Editing a nanobody against a Bacteroidota helix-turn-helix protein

The surface this nanobody covers is made of short helices, the loops beside them and an extended stretch of chain, and it mixes hydrophobic side chains with polar and charged groups. It belongs to a helix-turn-helix domain-containing protein from Bacteroidota. Nothing here is measured in a lab: every structure and every effect comes from a computer prediction.

Target sequence: MNVELITRDDLEKFKKELFEEIRKHHPHPRRQEHEPRAWLKSFEVRKLLGISAGTLQNLRVNGTLPFKKIGGLMYYKYEDIQKLMEGGDDGE

Starting nanobody: QVQLQESGGGLVQPGGSLRLSCAASGLTSTHYVYSWYRQAPGKERELVATTFTAVPIIQYADSVKGRFTISRDNAKNTVSLQMNSLKPEDTAVYYCNLKFFEGSRLQDYWGQGTQVTVSS

Both chains are numbered sequentially, without an antibody numbering scheme. All edits are in the binder, whose three variable loops are CDR1, CDR2 and CDR3. Each variant is built on and compared with the template, the best design up to that point.

Q: What does S35L/F101E do to the starting design?

A: It is disfavored by the calculation, which finds no reliable binding pose. Binder F101 in CDR3 normally lies against target Y78, Q82 and M85, while binder S35 in CDR1 only grazes target G50. A charged glutamate probably suits that largely hydrophobic patch poorly, though the two edits are not separated here. The template stays.

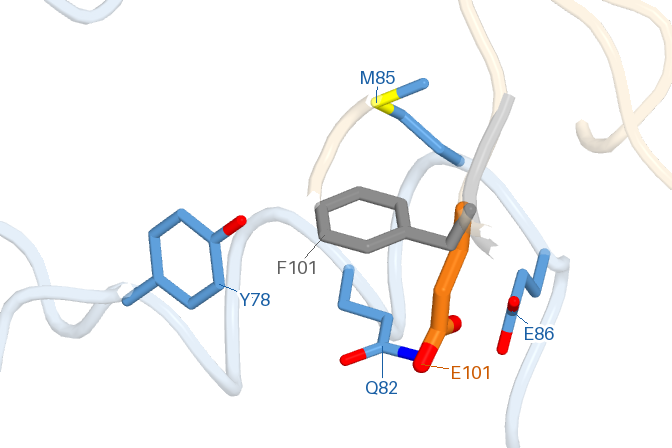
F101E is overlaid on the template's pose near target Y78, Q82, M85 and E86, with old side chains gray, new ones orange and target residues blue. Each close-up shows one of several predicted models, with close polar atoms joined by dashes; the discussion ignores those that don't recur across predictions.

Q: How does H31K/G103Q compare?

A: Predicted affinity is about the same, and neither edit is kept. In CDR1, lysine preserves the histidine's contact with target E86 and adds a hydrogen bond to its backbone. In CDR3, glutamine loses the glycine's backbone bond to target Q82. The pose shifts and other contacts change, so gains and losses may cancel.

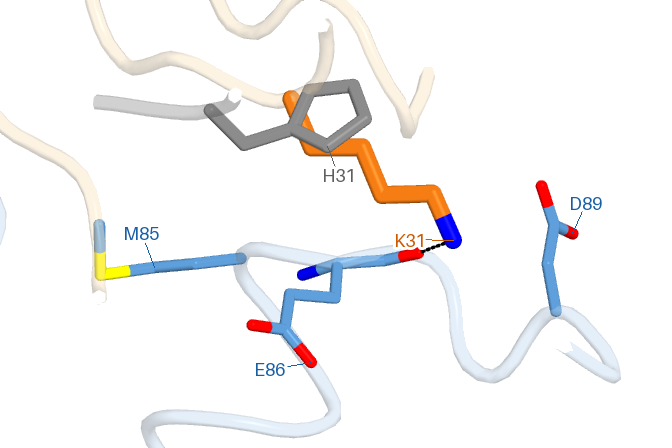
H31K is shown with target M85, E86 and D89.

Q: What about S35L/G103Y?

A: The calculation has no clear preference, so the template stands. Binder L35 skims target L49 and G50, and binder Y103 retains the backbone bond to target Q82, although the pose moves and CDR3 loses its backbone bonds to target Y78. Since S35L is tolerated here, F101E is the likelier cause of the first variant's result.

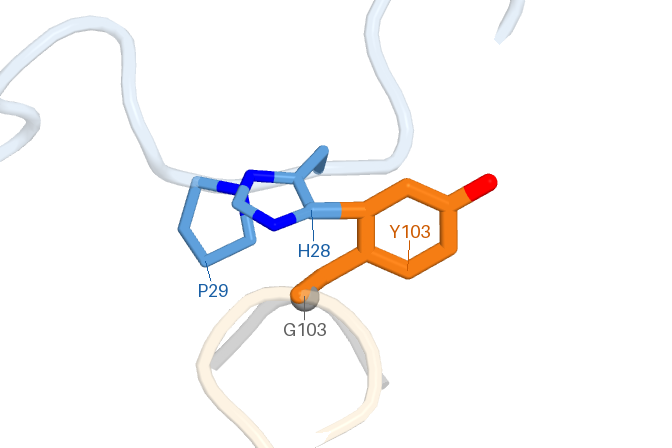
G103Y appears near target H28 and P29, with the old binder overlaid on the new pose.

Q: What follows from F101N/L106R, both in CDR3?

A: The pair is expected to reduce affinity greatly, and it is dropped. No dependable pose emerges. In the template, binder F101 and L106 both touch target M85, and the leucine also rests on target H34 and L48. Two polar replacements plausibly dismantle a shared hydrophobic core.

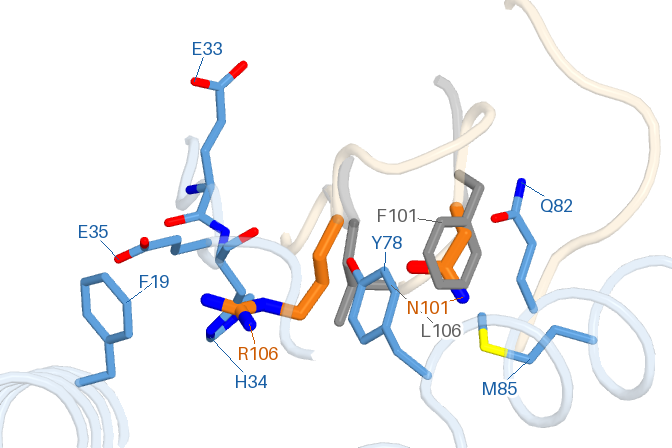
F101N/L106R is overlaid on the template's pose near target H34, Y78, Q82 and M85.

Q: How does H31K/Q59E fare?

A: The calculation favors it, and it becomes the template. Binder K31 again bonds to the backbone of target E86. Binder E59 in CDR2 repeats the glutamine's contacts, touching target I51 and hydrogen bonding to target S52 and T55, whose hydroxyls are natural partners for a carboxylate. Farther away, binder Y109 and W110 gain bonds to target R31 and R30, respectively. Neither edit can take sole credit.

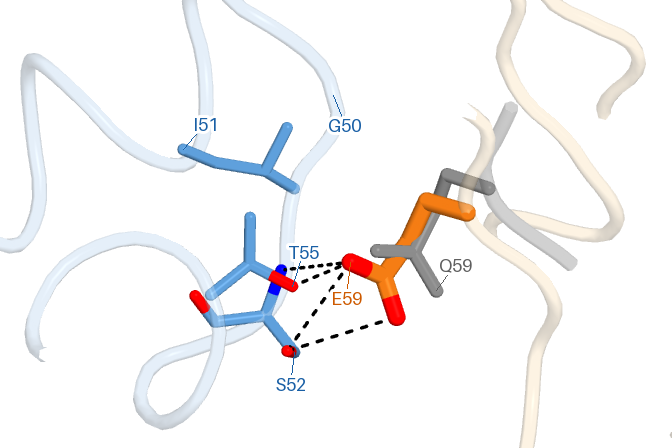
Q59E is shown with target G50, I51, S52 and T55.

Q: What is the effect of Y34W/V55R?

A: These edits are expected to enhance affinity, and both are carried forward. Binder position 34 in CDR1 has no lasting target contact before or after. In CDR2, the valine only brushes target L84 and G87, whereas the arginine lies against both and bonds to the backbone of target K83 and L84. Carbonyls exposed at a helix end suit such a donor, making V55R the more visible explanation.

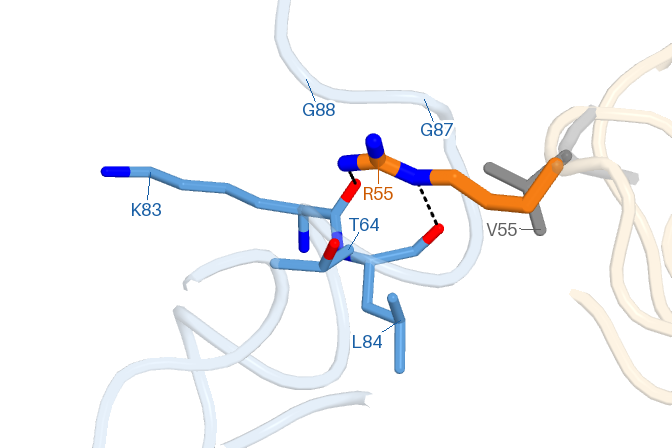
V55R is shown with target T64, K83, L84, G87 and G88.

Q: Does K99L/D108E in CDR3 change the prediction?

A: Hardly, and the template is retained. Binder position 99 trades contact with target L48 for target L49. Binder E108 behaves like the aspartate, pairing backbones with target Q32 and hydrogen bonding to target H34, so either acid seems to fit.

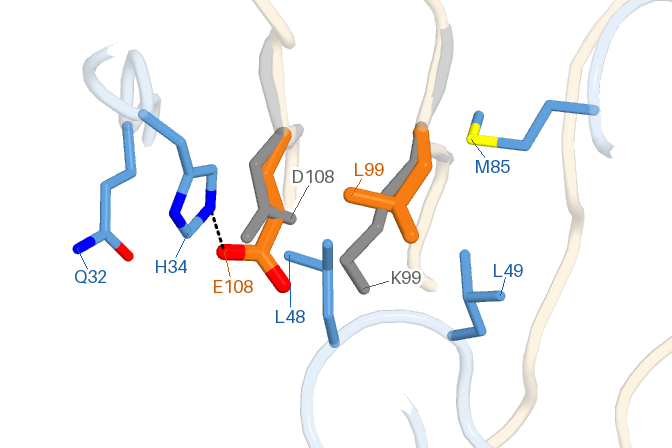
K99L/D108E is shown with target Q32, H34, L48, L49 and M85.

Q: What happens with R55V/I57M in CDR2?

A: Affinity is expected to fall, so the template stays. Valine cannot make the arginine's hydrogen bonds to target K83 and L84, while methionine touches target L59 as the isoleucine does. The missing bonds are the likelier cause, though I57M may contribute.

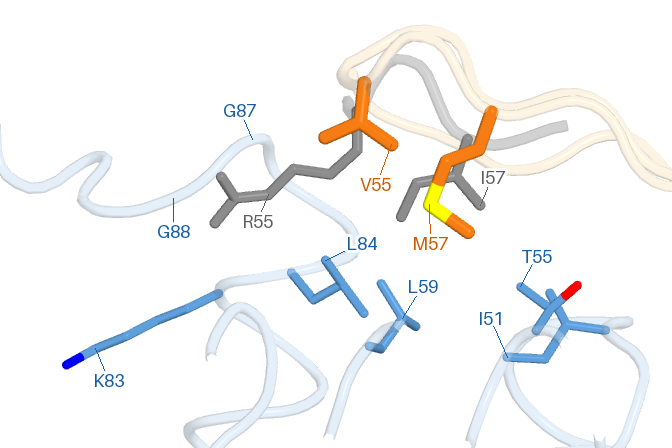
R55V/I57M is shown with target I51, T55, L59, K83 and L84.

Q: How is A54I/L106F judged?

A: It is disfavored by the calculation and set aside. Binder I54 in CDR2 adds target G87 to the alanine's contact with target E86, but binder R55 loses touch with that glycine. Binder F106 still meets target L48 and M85 and gains a backbone bond to target Y78, yet both it and binder D108 lose their bonds to target H34. The ring may be too bulky here.

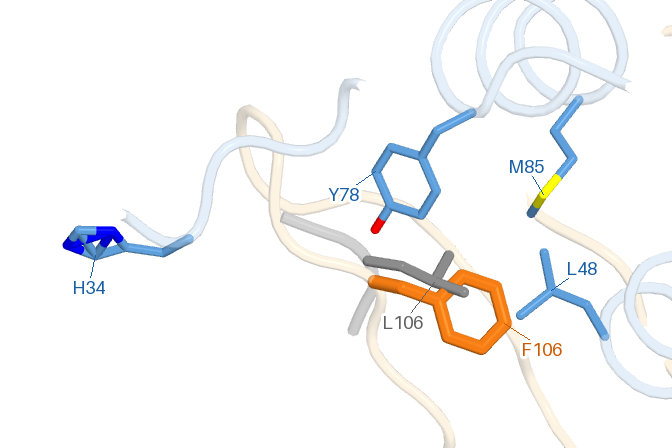
L106F is shown with target H34, L48, Y78 and M85.

Q: Where does G103N/D108E leave the design?

A: Predicted affinity is essentially unchanged, as is the template. Asparagine gives up the glycine's bond to target Q82, while glutamate preserves the bonds to target Q32 and H34. Binder R105 also loses its salt bridge to target E33, suggesting that the CDR3 tip can rearrange at little cost.

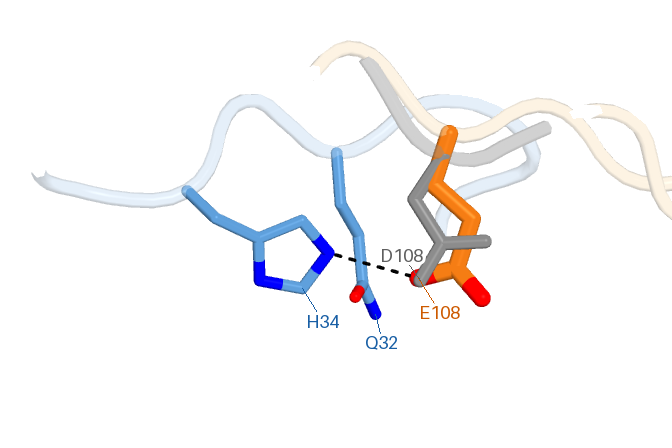
D108E is shown with target Q32 and H34.

Q: What comes of K99L/R105I?

A: The calculation rates it level with the template, which remains. Binder L99 reaches target L48, L49 and M85, where lysine meets only the first. Binder I105 forfeits the arginine's salt bridges to target E33 and E35. Added hydrophobic contact may offset that loss, or both may matter little.

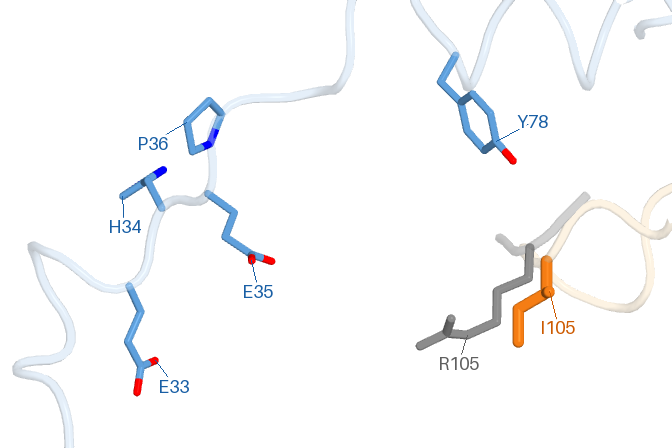
R105I is shown with target E33, H34, E35, P36 and Y78.

Q: And R105I/D108E?

A: No real change in affinity is expected, and the edits are not adopted. Binder I105 touches target E33 without any charge pairing, and binder E108 holds its bonds to target Q32 and H34. Even without K99L, the salt bridges appear dispensable, perhaps because water competes for them.

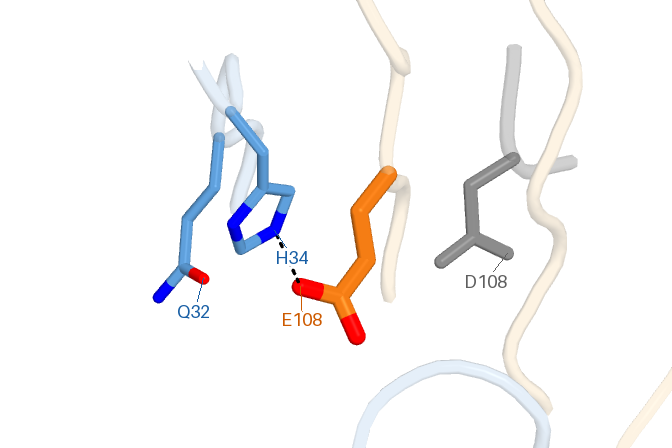
D108E is shown beside target Q32 and H34.

Q: How does S104G/D108E turn out?

A: It is neither favored nor disfavored, leaving the template in place. In CDR3, glycine loses the serine's backbone bond to target Y78 and only skims target P36, Y78 and Q82. Binder G103 also releases target Q82. Binder E108 keeps the aspartate's bonds, which may help steady the loop.

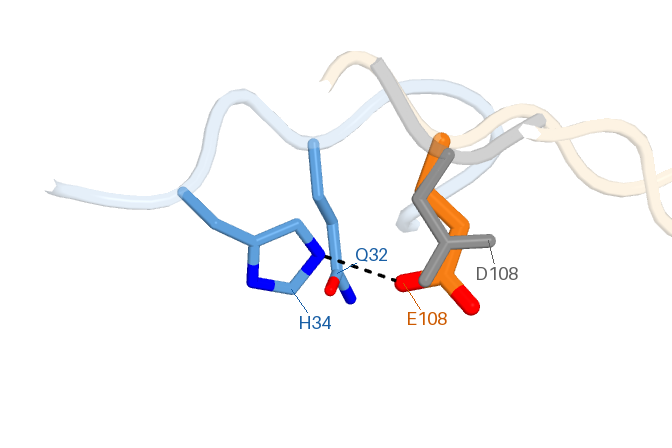
Target Q32 and H34 are drawn around D108E.

Q: What if the edits are S104G/R105I?

A: Again the calculation sees little difference, and the template stays. The serine's bond to target Y78 and the arginine's salt bridges disappear, and binder L106 lets go of target H34. That last loss is tolerable here, so it probably cannot explain the A54I/L106F result by itself.

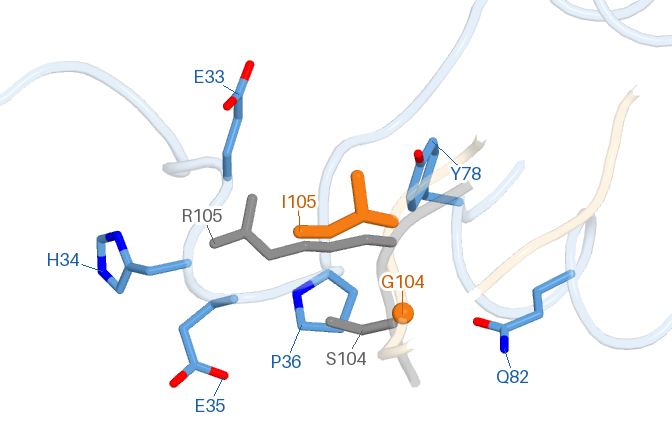
S104G/R105I is shown with target E33, E35, P36, Y78 and Q82.

Q: What does I57V/F101V bring?

A: The calculation strongly disfavors it, and it is discarded. Binder V57 only grazes target L59, on which the isoleucine rests. Binder V101 touches target Q82 and E86 but misses target Y78 and M85, and nearby hydrogen bonds shift or vanish. Both replacements are hydrophobic but smaller, which suggests that reach and shape also matter.

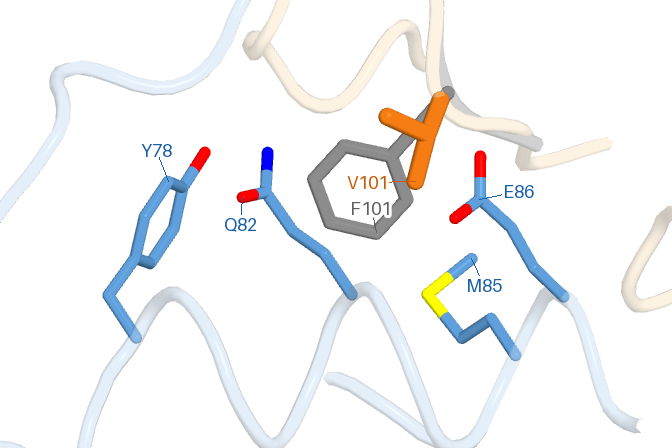
F101V is shown with target Y78, Q82, M85 and E86.

Q: How does A54R/Y109Q perform?

A: Affinity is expected to stay much the same, so the template holds. Binder R54 gains a bond to the backbone of target E86 as binder K31 loses its own. In CDR3, glutamine exchanges the tyrosine's bond to target R31 for one to the backbone of target R30, and binder E102 forms a salt bridge with target R31. These look like roughly even trades.

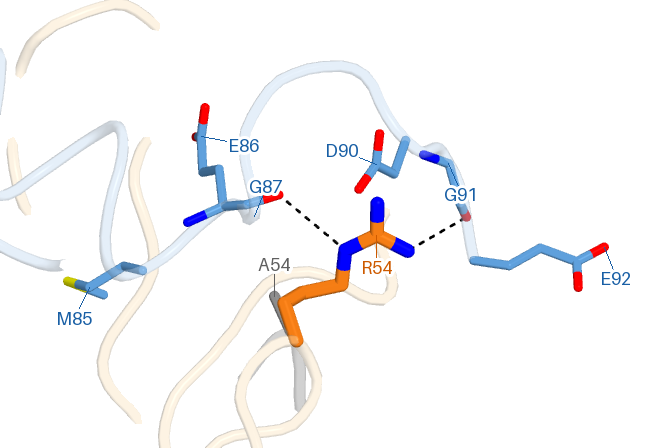
A54R is shown with target M85, E86, G87 and D90.

Q: What is the verdict on R55I/Q107L?

A: The pair is expected to reduce affinity and is not kept. Binder I55 touches target L84 but cannot replace the arginine's hydrogen bonds. In CDR3, binder L107 stays against target E33 while losing the glutamine's bond to target R31. Each edit removes polar contacts, so either could be responsible.

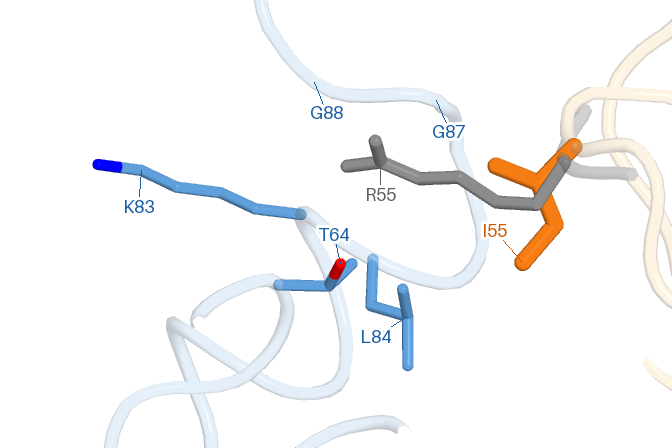
R55I is shown with target T64, K83, L84, G87 and G88.

Q: What results from R55N/R105Y?

A: The calculation finds it comparable to the template, which is retained. Binder N55 preserves a bond to the backbone of target L84, and binder Y105 lies along target E33, E35 and P36 in place of the salt bridges. Set beside valine and isoleucine, asparagine suggests that binder position 55 needs a hydrogen bond donor more than a charge.

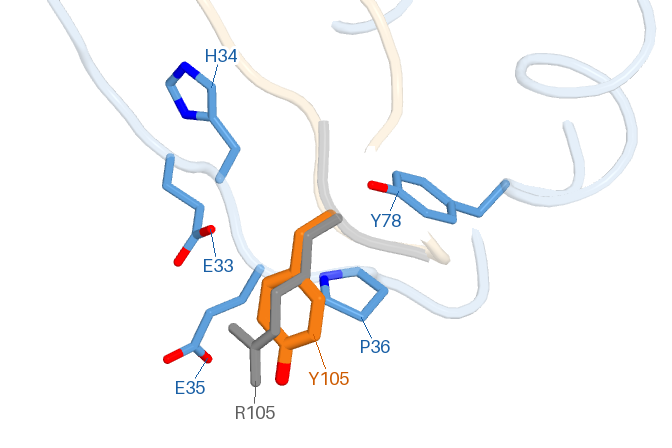
R105Y is shown with target E33, H34, E35, P36 and Y78.

Q: What does Y32V/K99L do?

A: It is favored by the calculation and becomes the template. Binder L99 extends the lysine's contact with target L48 to target L49 and M85, a good hydrophobic match. Binder position 32 in CDR1 makes no steady target contact with either side chain. Because K99L is neutral in its other pairings, the contacts do not fully explain the gain, and Y32V may act indirectly on loop shape.

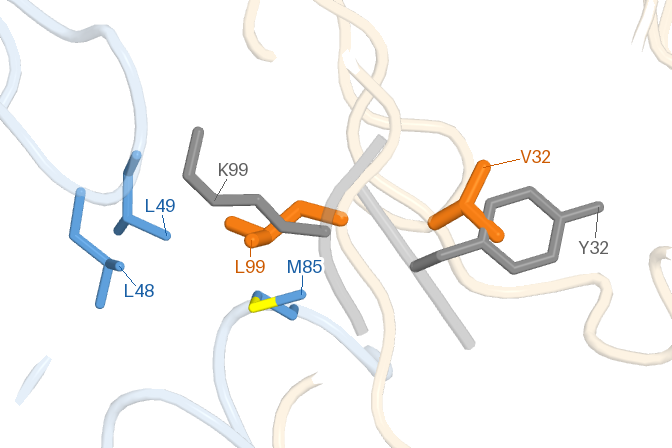
Y32V/K99L is shown with target L48, L49 and M85.

This last template is the best overall. It carries H31K/Y32V/Y34W/V55R/Q59E/K99L, has a confidently modelled interface and is strongly favored over the starting design.

Final nanobody: QVQLQESGGGLVQPGGSLRLSCAASGLTSTKVVWSWYRQAPGKERELVATTFTARPIIEYADSVKGRFTISRDNAKNTVSLQMNSLKPEDTAVYYCNLLFFEGSRLQDYWGQGTQVTVSS

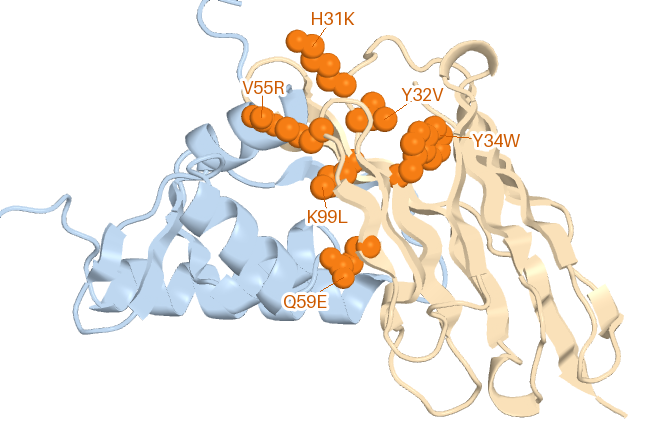
The final complex has the target in pale blue, the binder in pale orange and the side chains that differ from the start as orange spheres.

So what does this target want from a binder? Since edits always come in pairs, individual preferences are inferences. The predictions favor hydrophobic cover over target L48, L49, Y78 and M85, with an aromatic ring at binder 101 and leucine at 106, supported by binder F52 and L99. They also favor a hydrogen bond donor at binder 55 for the backbone of target K83 and L84, and keeping binder I57 against target L59.

Around that core, the favored design has binder K31 facing target E86 and D89, binder E59 bonding to target S52 and T55, and CDR3 running along target R30 to H34, with either acid at binder 108. Binder positions 103 to 105 tolerate the changes tried, without predicted benefit. The calculation argues against polar or small side chains at binder 101, arginine or phenylalanine at 106, and purely hydrophobic ones at 55.